# Reshaping a minibinder against a DUF4760 protein

The binder covers a largely helical surface of a DUF4760 domain-containing protein from Hyphomicrobiales, where leucines and a tyrosine lie among charged and polar side chains. Every structure and binding outcome here is a computational prediction, and none comes from an assay.

Target sequence: MSAIGVTATVFWSARIARRRATLDLLLNEQTNETAVSERTRFIDLKKKGDLGPWATTQNENAPELEALRATLNRYELVAIGIKDGIIDGNLYKRYCRTTFVKDWLAVKPFVVQLRATHKVPTFYSELEALAKAWANKEEKPHV

Starting minibinder, 85 residues: DERERARRLFREAISLADVSIELLEYAKKLLNEKNVKRVRENLVSMLEQRIEELKDASAGMSPSDKAILSFAMWLVKAAIRRLRQ

Folding the sequences together gives this model.
Amino acid sequence: MSAIGVTATVFWSARIARRRATLDLLLNEQTNETAVSERTRFIDLKKKGDLGPWATTQNENAPELEALRATLNRYELVAIGIKDGIIDGNLYKRYCRTTFVKDWLAVKPFVVQLRATHKVPTFYSELEALAKAWANKEEKPHV
Amino acid sequence: DERERARRLFREAISLADVSIELLEYAKKLLNEKNVKRVRENLVSMLEQRIEELKDASAGMSPSDKAILSFAMWLVKAAIRRLRQ
Repeated sequence: MSAIGVTATVFWSARIARRRATLDLLLNEQTNETAVSERTRFIDLKKKGDLGPWATTQNENAPELEALRATLNRYELVAIGIKDGIIDGNLYKRYCRTTFVKDWLAVKPFVVQLRATHKVPTFYSELEALAKAWANKEEKPHV
Repeated sequence: DERERARRLFREAISLADVSIELLEYAKKLLNEKNVKRVRENLVSMLEQRIEELKDASAGMSPSDKAILSFAMWLVKAAIRRLRQ
């Protein structure tokens, strides 16, 4: 097999693997009971609004705070995975762009308060950067 | 402007419908019938919600912009029918 043929095979195989990993991630979010439960709790929490105060809650084991952390941690890992070429960013964007950006807008007050309280300005910075990159014209002023 | 927003909403709806079909076909290859049913129901629900969002967005638009979104809704409904096959 020629050097050109080997190189082409490696790039194509990596692309296929990245796409499959992304589809597997999306399927797991819909079929894993823990993931589904966390998503449901997060959606209920968003409906109540005003997420900022959760950043200073004394109840560190509250299911609501666990759902916030789970959602933010997952999005941060997705953002890192897209940046590092592990996740197919175009495929994930087509499925999740709207939800990703809207969820960032809902959690932004929590993240801002969390950064201020703990004096760590980089908490969830990859998630924020991706939300800013994916925001449309109407969303950009708010992200 | 309104036309640009209508075109963007159209493109996003079609892209979501296409990925939804791809994801269900992938699920059929890998998952048992129970989990395929869960994925199908979730995708249909998500697309139905998108149709309602398109209806709401179109309410105050010009007739030509409404037509763009009506076509998007028609295509998303076709995708839902395909998912239910």

Each candidate makes replacements in the parent sequence, the best binder design up to that point.

## R5E+R40K+M46R

Does R5E+R40K+M46R weaken predicted binding?

Result: Yes, it does. In binder helix 2, Met46 rests against target Tyr95. Arginine keeps that contact and adds hydrogen bonds to the target's Tyr95 backbone and Thr99. In helix 1, however, Glu5 brings negative charge near target Glu138, and repulsion may outweigh those gains. Binder position 40 makes no lasting contact either way.

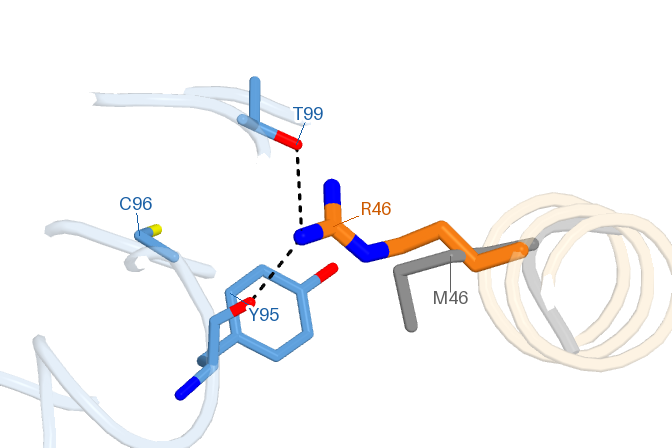
M46R beside target Tyr95, Cys96 and Thr99, with the old side chain gray, the new one orange and target residues blue. The close-ups each come from a single predicted structure, whose polar contacts are dashed; only those that persist from model to model count as bonds in the text.

## A17L+V19I+M46Q

Does A17L+V19I+M46Q undermine the parent sequence's modelled binding?

Result: Yes, it undermines it. Binder Ile19, like valine, meets target Leu91, Arg94 and Tyr95, binder Gln46 still touches that tyrosine, and position 17 stays off the interface. Salt bridges from binder Glu4 and Glu12 to target Lys137 and Arg97 disappear, though the responsible replacement is unclear.

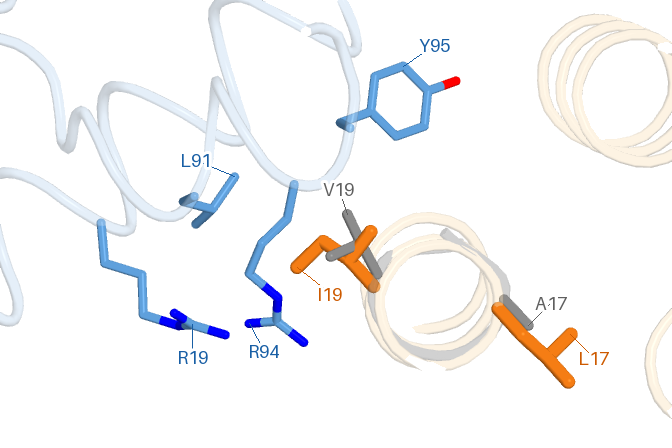
V19I and A17L with target Arg19, Leu91, Arg94 and Tyr95.

## E4Q

Is predicted binding lost with E4Q?

Result: No, it is preserved, though without a gain the parent sequence stays. Neutral glutamine near the start of binder helix 1 gives up the salt bridge to target Lys137, suggesting that this pairing contributes little.

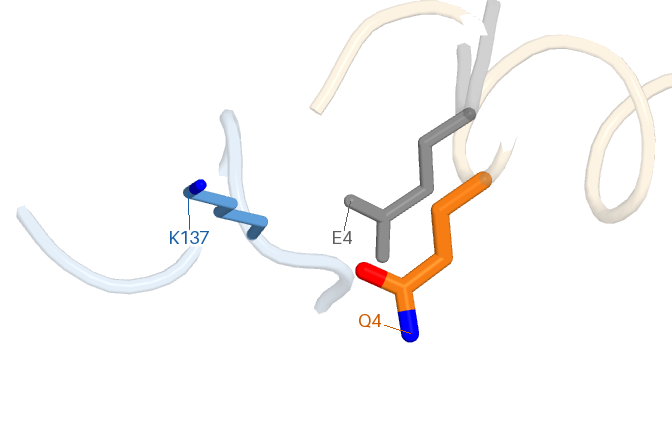
E4Q with target Lys137.

## L43W

Can the L43W candidate out-bind the parent sequence in the model?

Result: No, it falls far short. Leu43, in binder helix 2, sits against target Tyr95. With tryptophan, no reliable bound arrangement emerges, perhaps because the large ring cannot fit there.

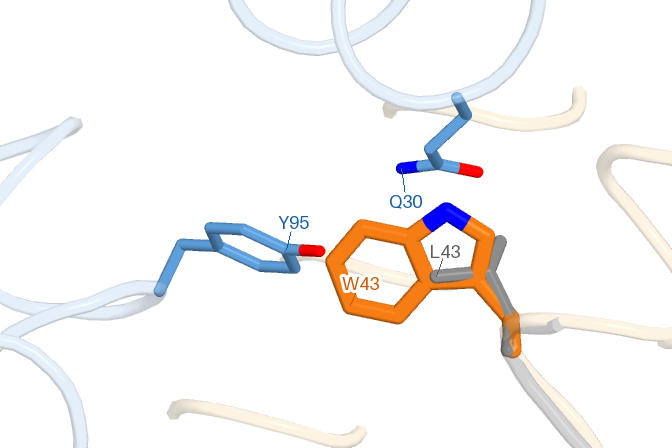
L43W with target Gln30 and Tyr95.

## R8Q

Does R8Q compromise computed binding relative to the parent sequence?

Result: Yes, it compromises it. Arg8, in binder helix 1, reaches a target loop, touching Asn136 and pairing with Glu138. Shorter, uncharged glutamine does neither, which probably explains the decline. The bridge from binder Glu4 to target Lys137 also goes.

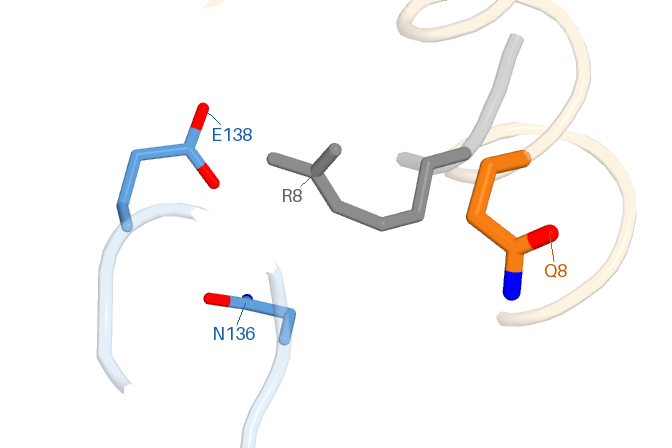
R8Q with target Asn136 and Glu138.

## R38S+L43Y+R50E

Is R38S+L43Y+R50E expected to weaken binding?

Result: Yes, severely. In the parent's helix 2, Arg38 hydrogen-bonds to the backbone of target Thr31, Leu43 meets target Tyr95, and Arg50 grazes target Thr98. The candidate cannot be placed with confidence. A ring at position 43 may again cause crowding, but the other replacements could contribute.

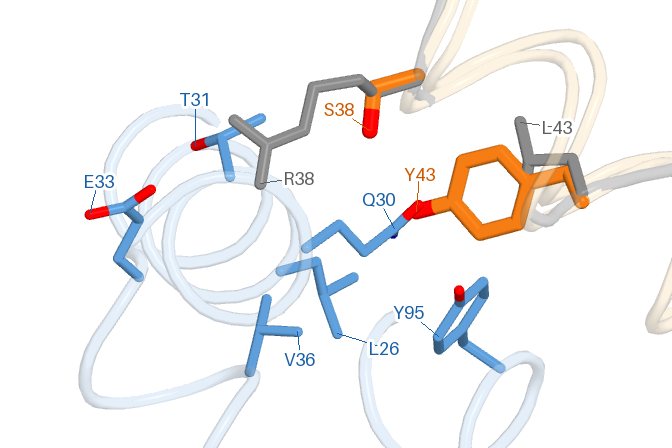
L43Y and R38S, overlaid on the parent's pose, with target residues including Gln30, Thr31 and Tyr95.

## L16F+Y26K+R38K

Does L16F+Y26K+R38K undermine what the parent sequence is predicted to do well?

Result: Yes, badly. Tyr26, in binder helix 1, lies across target Leu23, Asp24 and Leu27 and hydrogen-bonds to that aspartate. Binder Leu16 and Arg38 meet target Tyr95 and Thr31, respectively. The new contacts are uncertain, but losing the broad Tyr26 ring is one plausible cause.

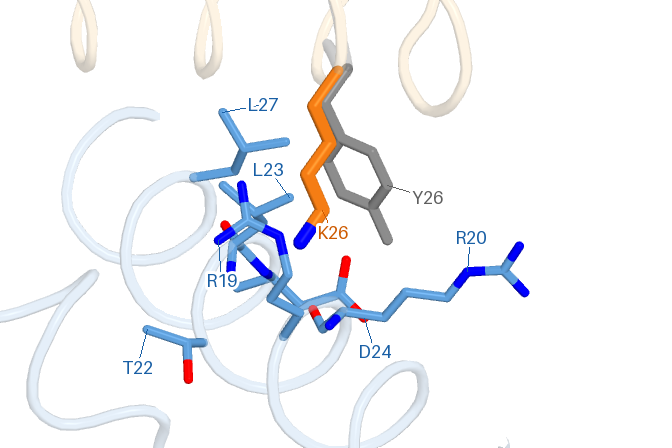
Y26K, overlaid on the parent's pose, with target residues including Leu23, Asp24 and Leu27.

## E12W+Y26I+R38H

Is modelled binding lost with E12W+Y26I+R38H?

Result: Yes, it declines sharply. The binder gives up Glu12, which pairs with target Arg97, along with Tyr26 and Arg38, which hydrogen-bond to target Asp24 and Thr31. No dependable complex emerges to show which loss matters most.

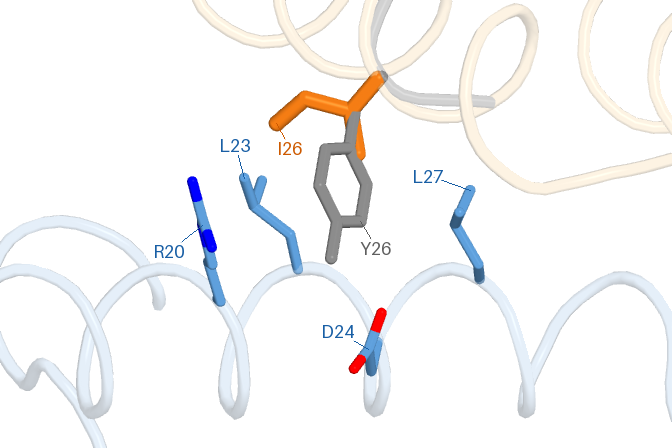
Y26I, overlaid on the parent's pose, with target Arg20, Leu23, Asp24 and Leu27.

## R8P+N42A+R50Q

Is the R8P+N42A+R50Q candidate predicted to out-bind the parent sequence?

Result: No, it falls far behind, and its placement is uncertain. Binder Asn42 and Arg50 only brush target Gln30 and Thr98 in the parent, whereas Arg8 holds the target loop. Proline removes that arginine and, lacking a backbone amide hydrogen, may also disrupt helix 1.

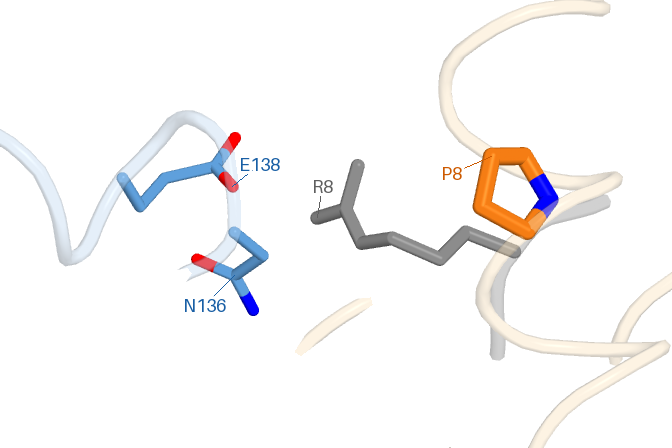
R8P with target Asn136 and Glu138.

## S20A

Does S20A compromise predicted binding?

Result: No, it is an improvement, and this candidate becomes the parent sequence. Neither side chain at this helix 1 position steadily touches the target, and binder Glu4 loses its bridge to target Lys137, so contacts do not explain the gain. Alanine favors helices and may steady this one.

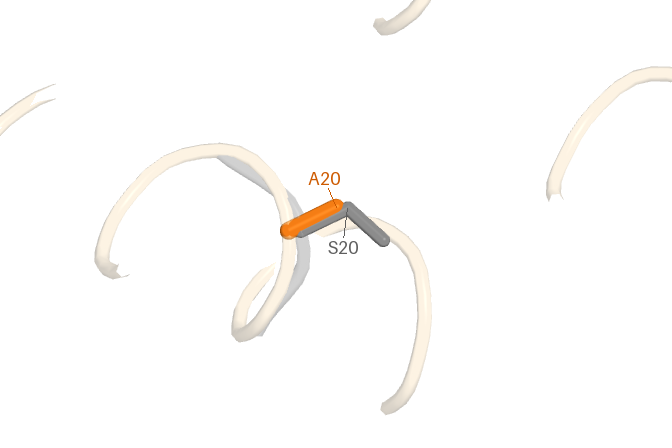
S20A, with no target residue near enough to draw.

## S15N

Does S15N weaken computed binding?

Result: No, it looks unaffected, and the parent sequence keeps serine. In binder helix 1, asparagine still leans on target Arg94 but lacks serine's hydrogen bond to it. Binder Asp18 also loses its salt bridge to that arginine, so these polar links appear dispensable.

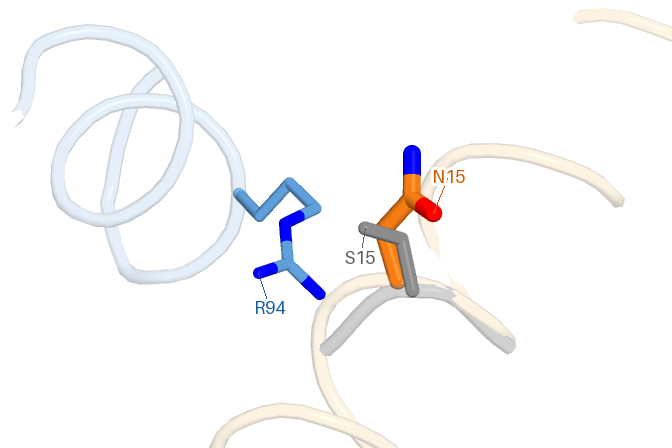
S15N with target Arg94.

## N42Y

Does N42Y undermine the parent sequence's predicted hold on the target?

Result: Yes, greatly. Asn42, in binder helix 2, touches and hydrogen-bonds to target Gln30. Tyrosine yields no trustworthy bound structure, possibly because it removes the amide pairing and adds bulk that its present neighbors cannot accommodate.

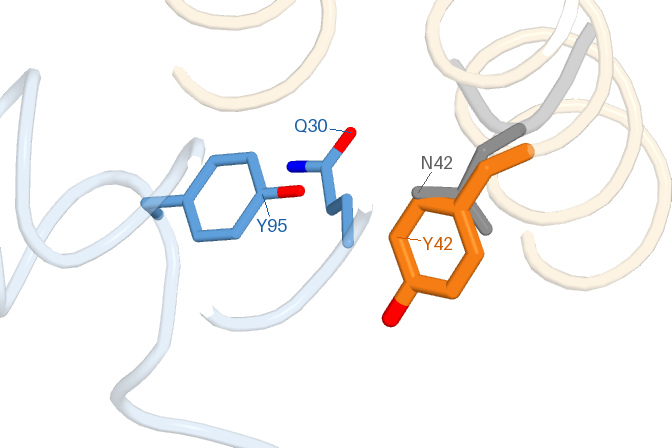
N42Y with target Gln30 and Tyr95.

## E12F+E22K+R38S

Is computed binding lost with E12F+E22K+R38S?

Result: Yes, it drops steeply. Binder Glu12, Glu22 and Arg38 form salt bridges in this parent with target Arg97, Arg19 and Glu33, respectively. The candidate's geometry is unresolved, but every replacement removes a complementary charge, and binder Lys22 may repel target Arg19.

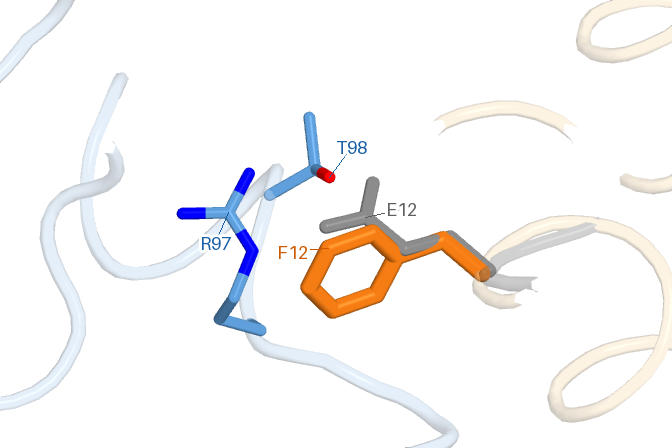
E12F, overlaid on the parent's pose, with target Arg97 and Thr98.

## E12D+N42Y+L43N

Can the E12D+N42Y+L43N candidate out-bind the parent sequence in the model?

Result: Yes, by a wide margin, and all its replacements carry forward. Where binder Leu43 now only skims target Gln30 and Tyr95, asparagine hydrogen-bonds to both. Binder Tyr42 rests against Gln30 without the former hydrogen bond, and the shorter Asp12 scarcely reaches target Arg97. Farther along helix 2, binder Arg50 gains a hydrogen bond to target Thr98, and Glu53 a salt bridge to target Lys102.

Since N42Y alone is harmful in the prediction, its effect evidently depends on context. Compact, polar Asn43 may let helix 2 settle with room for the tyrosine, although no candidate tests L43N alone.

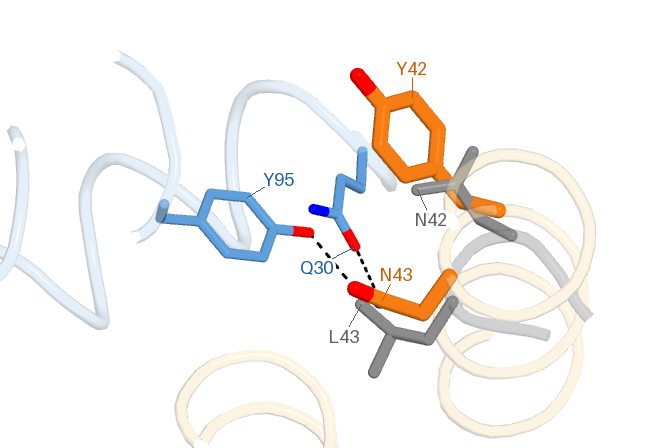
L43N and N42Y with target Gln30 and Tyr95.

## V19Y

Does V19Y compromise modelled binding relative to the parent sequence?

Result: Yes, heavily. Val19, in binder helix 1, nestles among target Leu91, Arg94 and Tyr95. Tyrosine loses the Leu91 contact, and binder Ser15 stops resting on target Arg94, although binder Arg50 gains packing against target Thr98. The ring is probably too large for the spot valine fills.

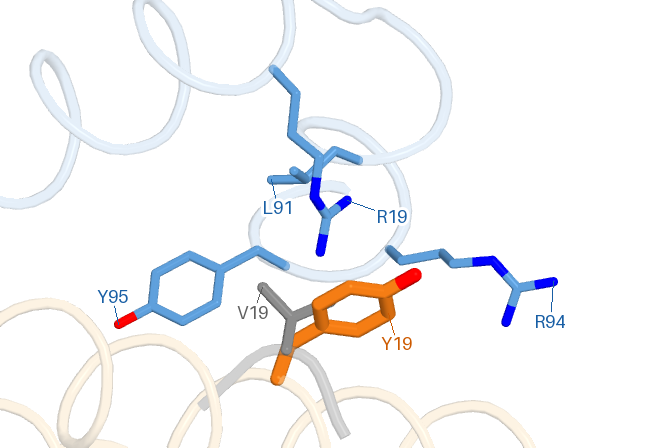
V19Y with target Arg19, Leu91, Arg94 and Tyr95.

## R8L+E22N+A27V

Does R8L+E22N+A27V weaken predicted binding?

Result: Yes, greatly. In binder helix 1, Leu8 lets go of target Asn136 and Glu138, while Asn22 trades the salt bridge with target Arg19 for a glancing touch. Binder Val27 still meets target Leu27, but its bulk may displace neighbors: binder Tyr26 and Val39 lose that leucine, and binder Leu23 loses target Tyr95. A new backbone hydrogen bond from binder Leu16 to target Arg94, and contact between binder Arg38 and target Thr31, do not compensate.

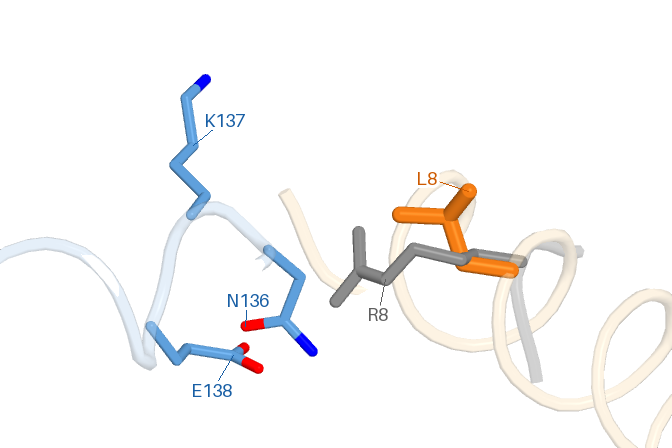
R8L with target Asn136, Lys137 and Glu138.

## What the target asks of a binder

The best design is E12D+S20A+N42Y+L43N, with a confidently modelled interface and far better predicted binding than the start.

Final sequence: DERERARRLFRDAISLADVAIELLEYAKKLLNEKNVKRVREYNVSMLEQRIEELKDASAGMSPSDKAILSFAMWLVKAAIRRLRQ

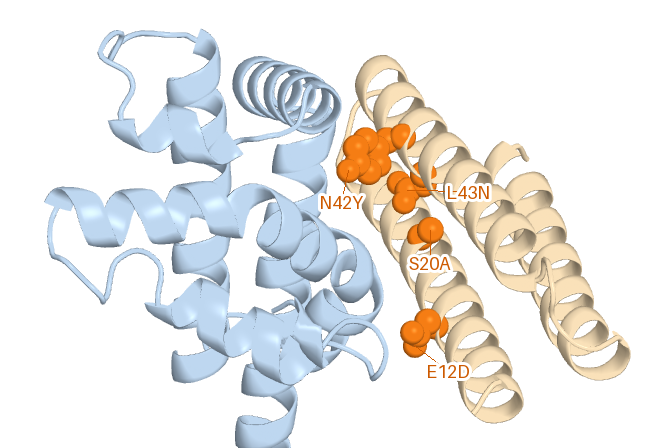
The whole final complex, with the target pale blue, the binder pale orange and side chains that differ from the start as orange spheres.

On binder helix 1, the predictions favor a nonpolar face of Leu16, Val19, Leu23, Tyr26 and Ala27 over the target's leucines and Tyr95, with alanine at position 20. Complementary charges complete it: binder Arg8 for target Glu138, and binder Glu22 for target Arg19.

On helix 2, they favor a small amide at position 43 that hydrogen-bonds to target Gln30 and Tyr95, seen only alongside binder Tyr42 and Asp12. Binder Met46 adds nonpolar contact with Tyr95, while Arg50 and Glu53 engage target Thr98 and Lys102.

The predictions disfavor large rings at binder positions 19 and 43, N42Y on its own, and removing Arg8. Less certainly, because the replacements come in groups, they also argue against losing Tyr26 or Glu22 and against setting like charges across the interface.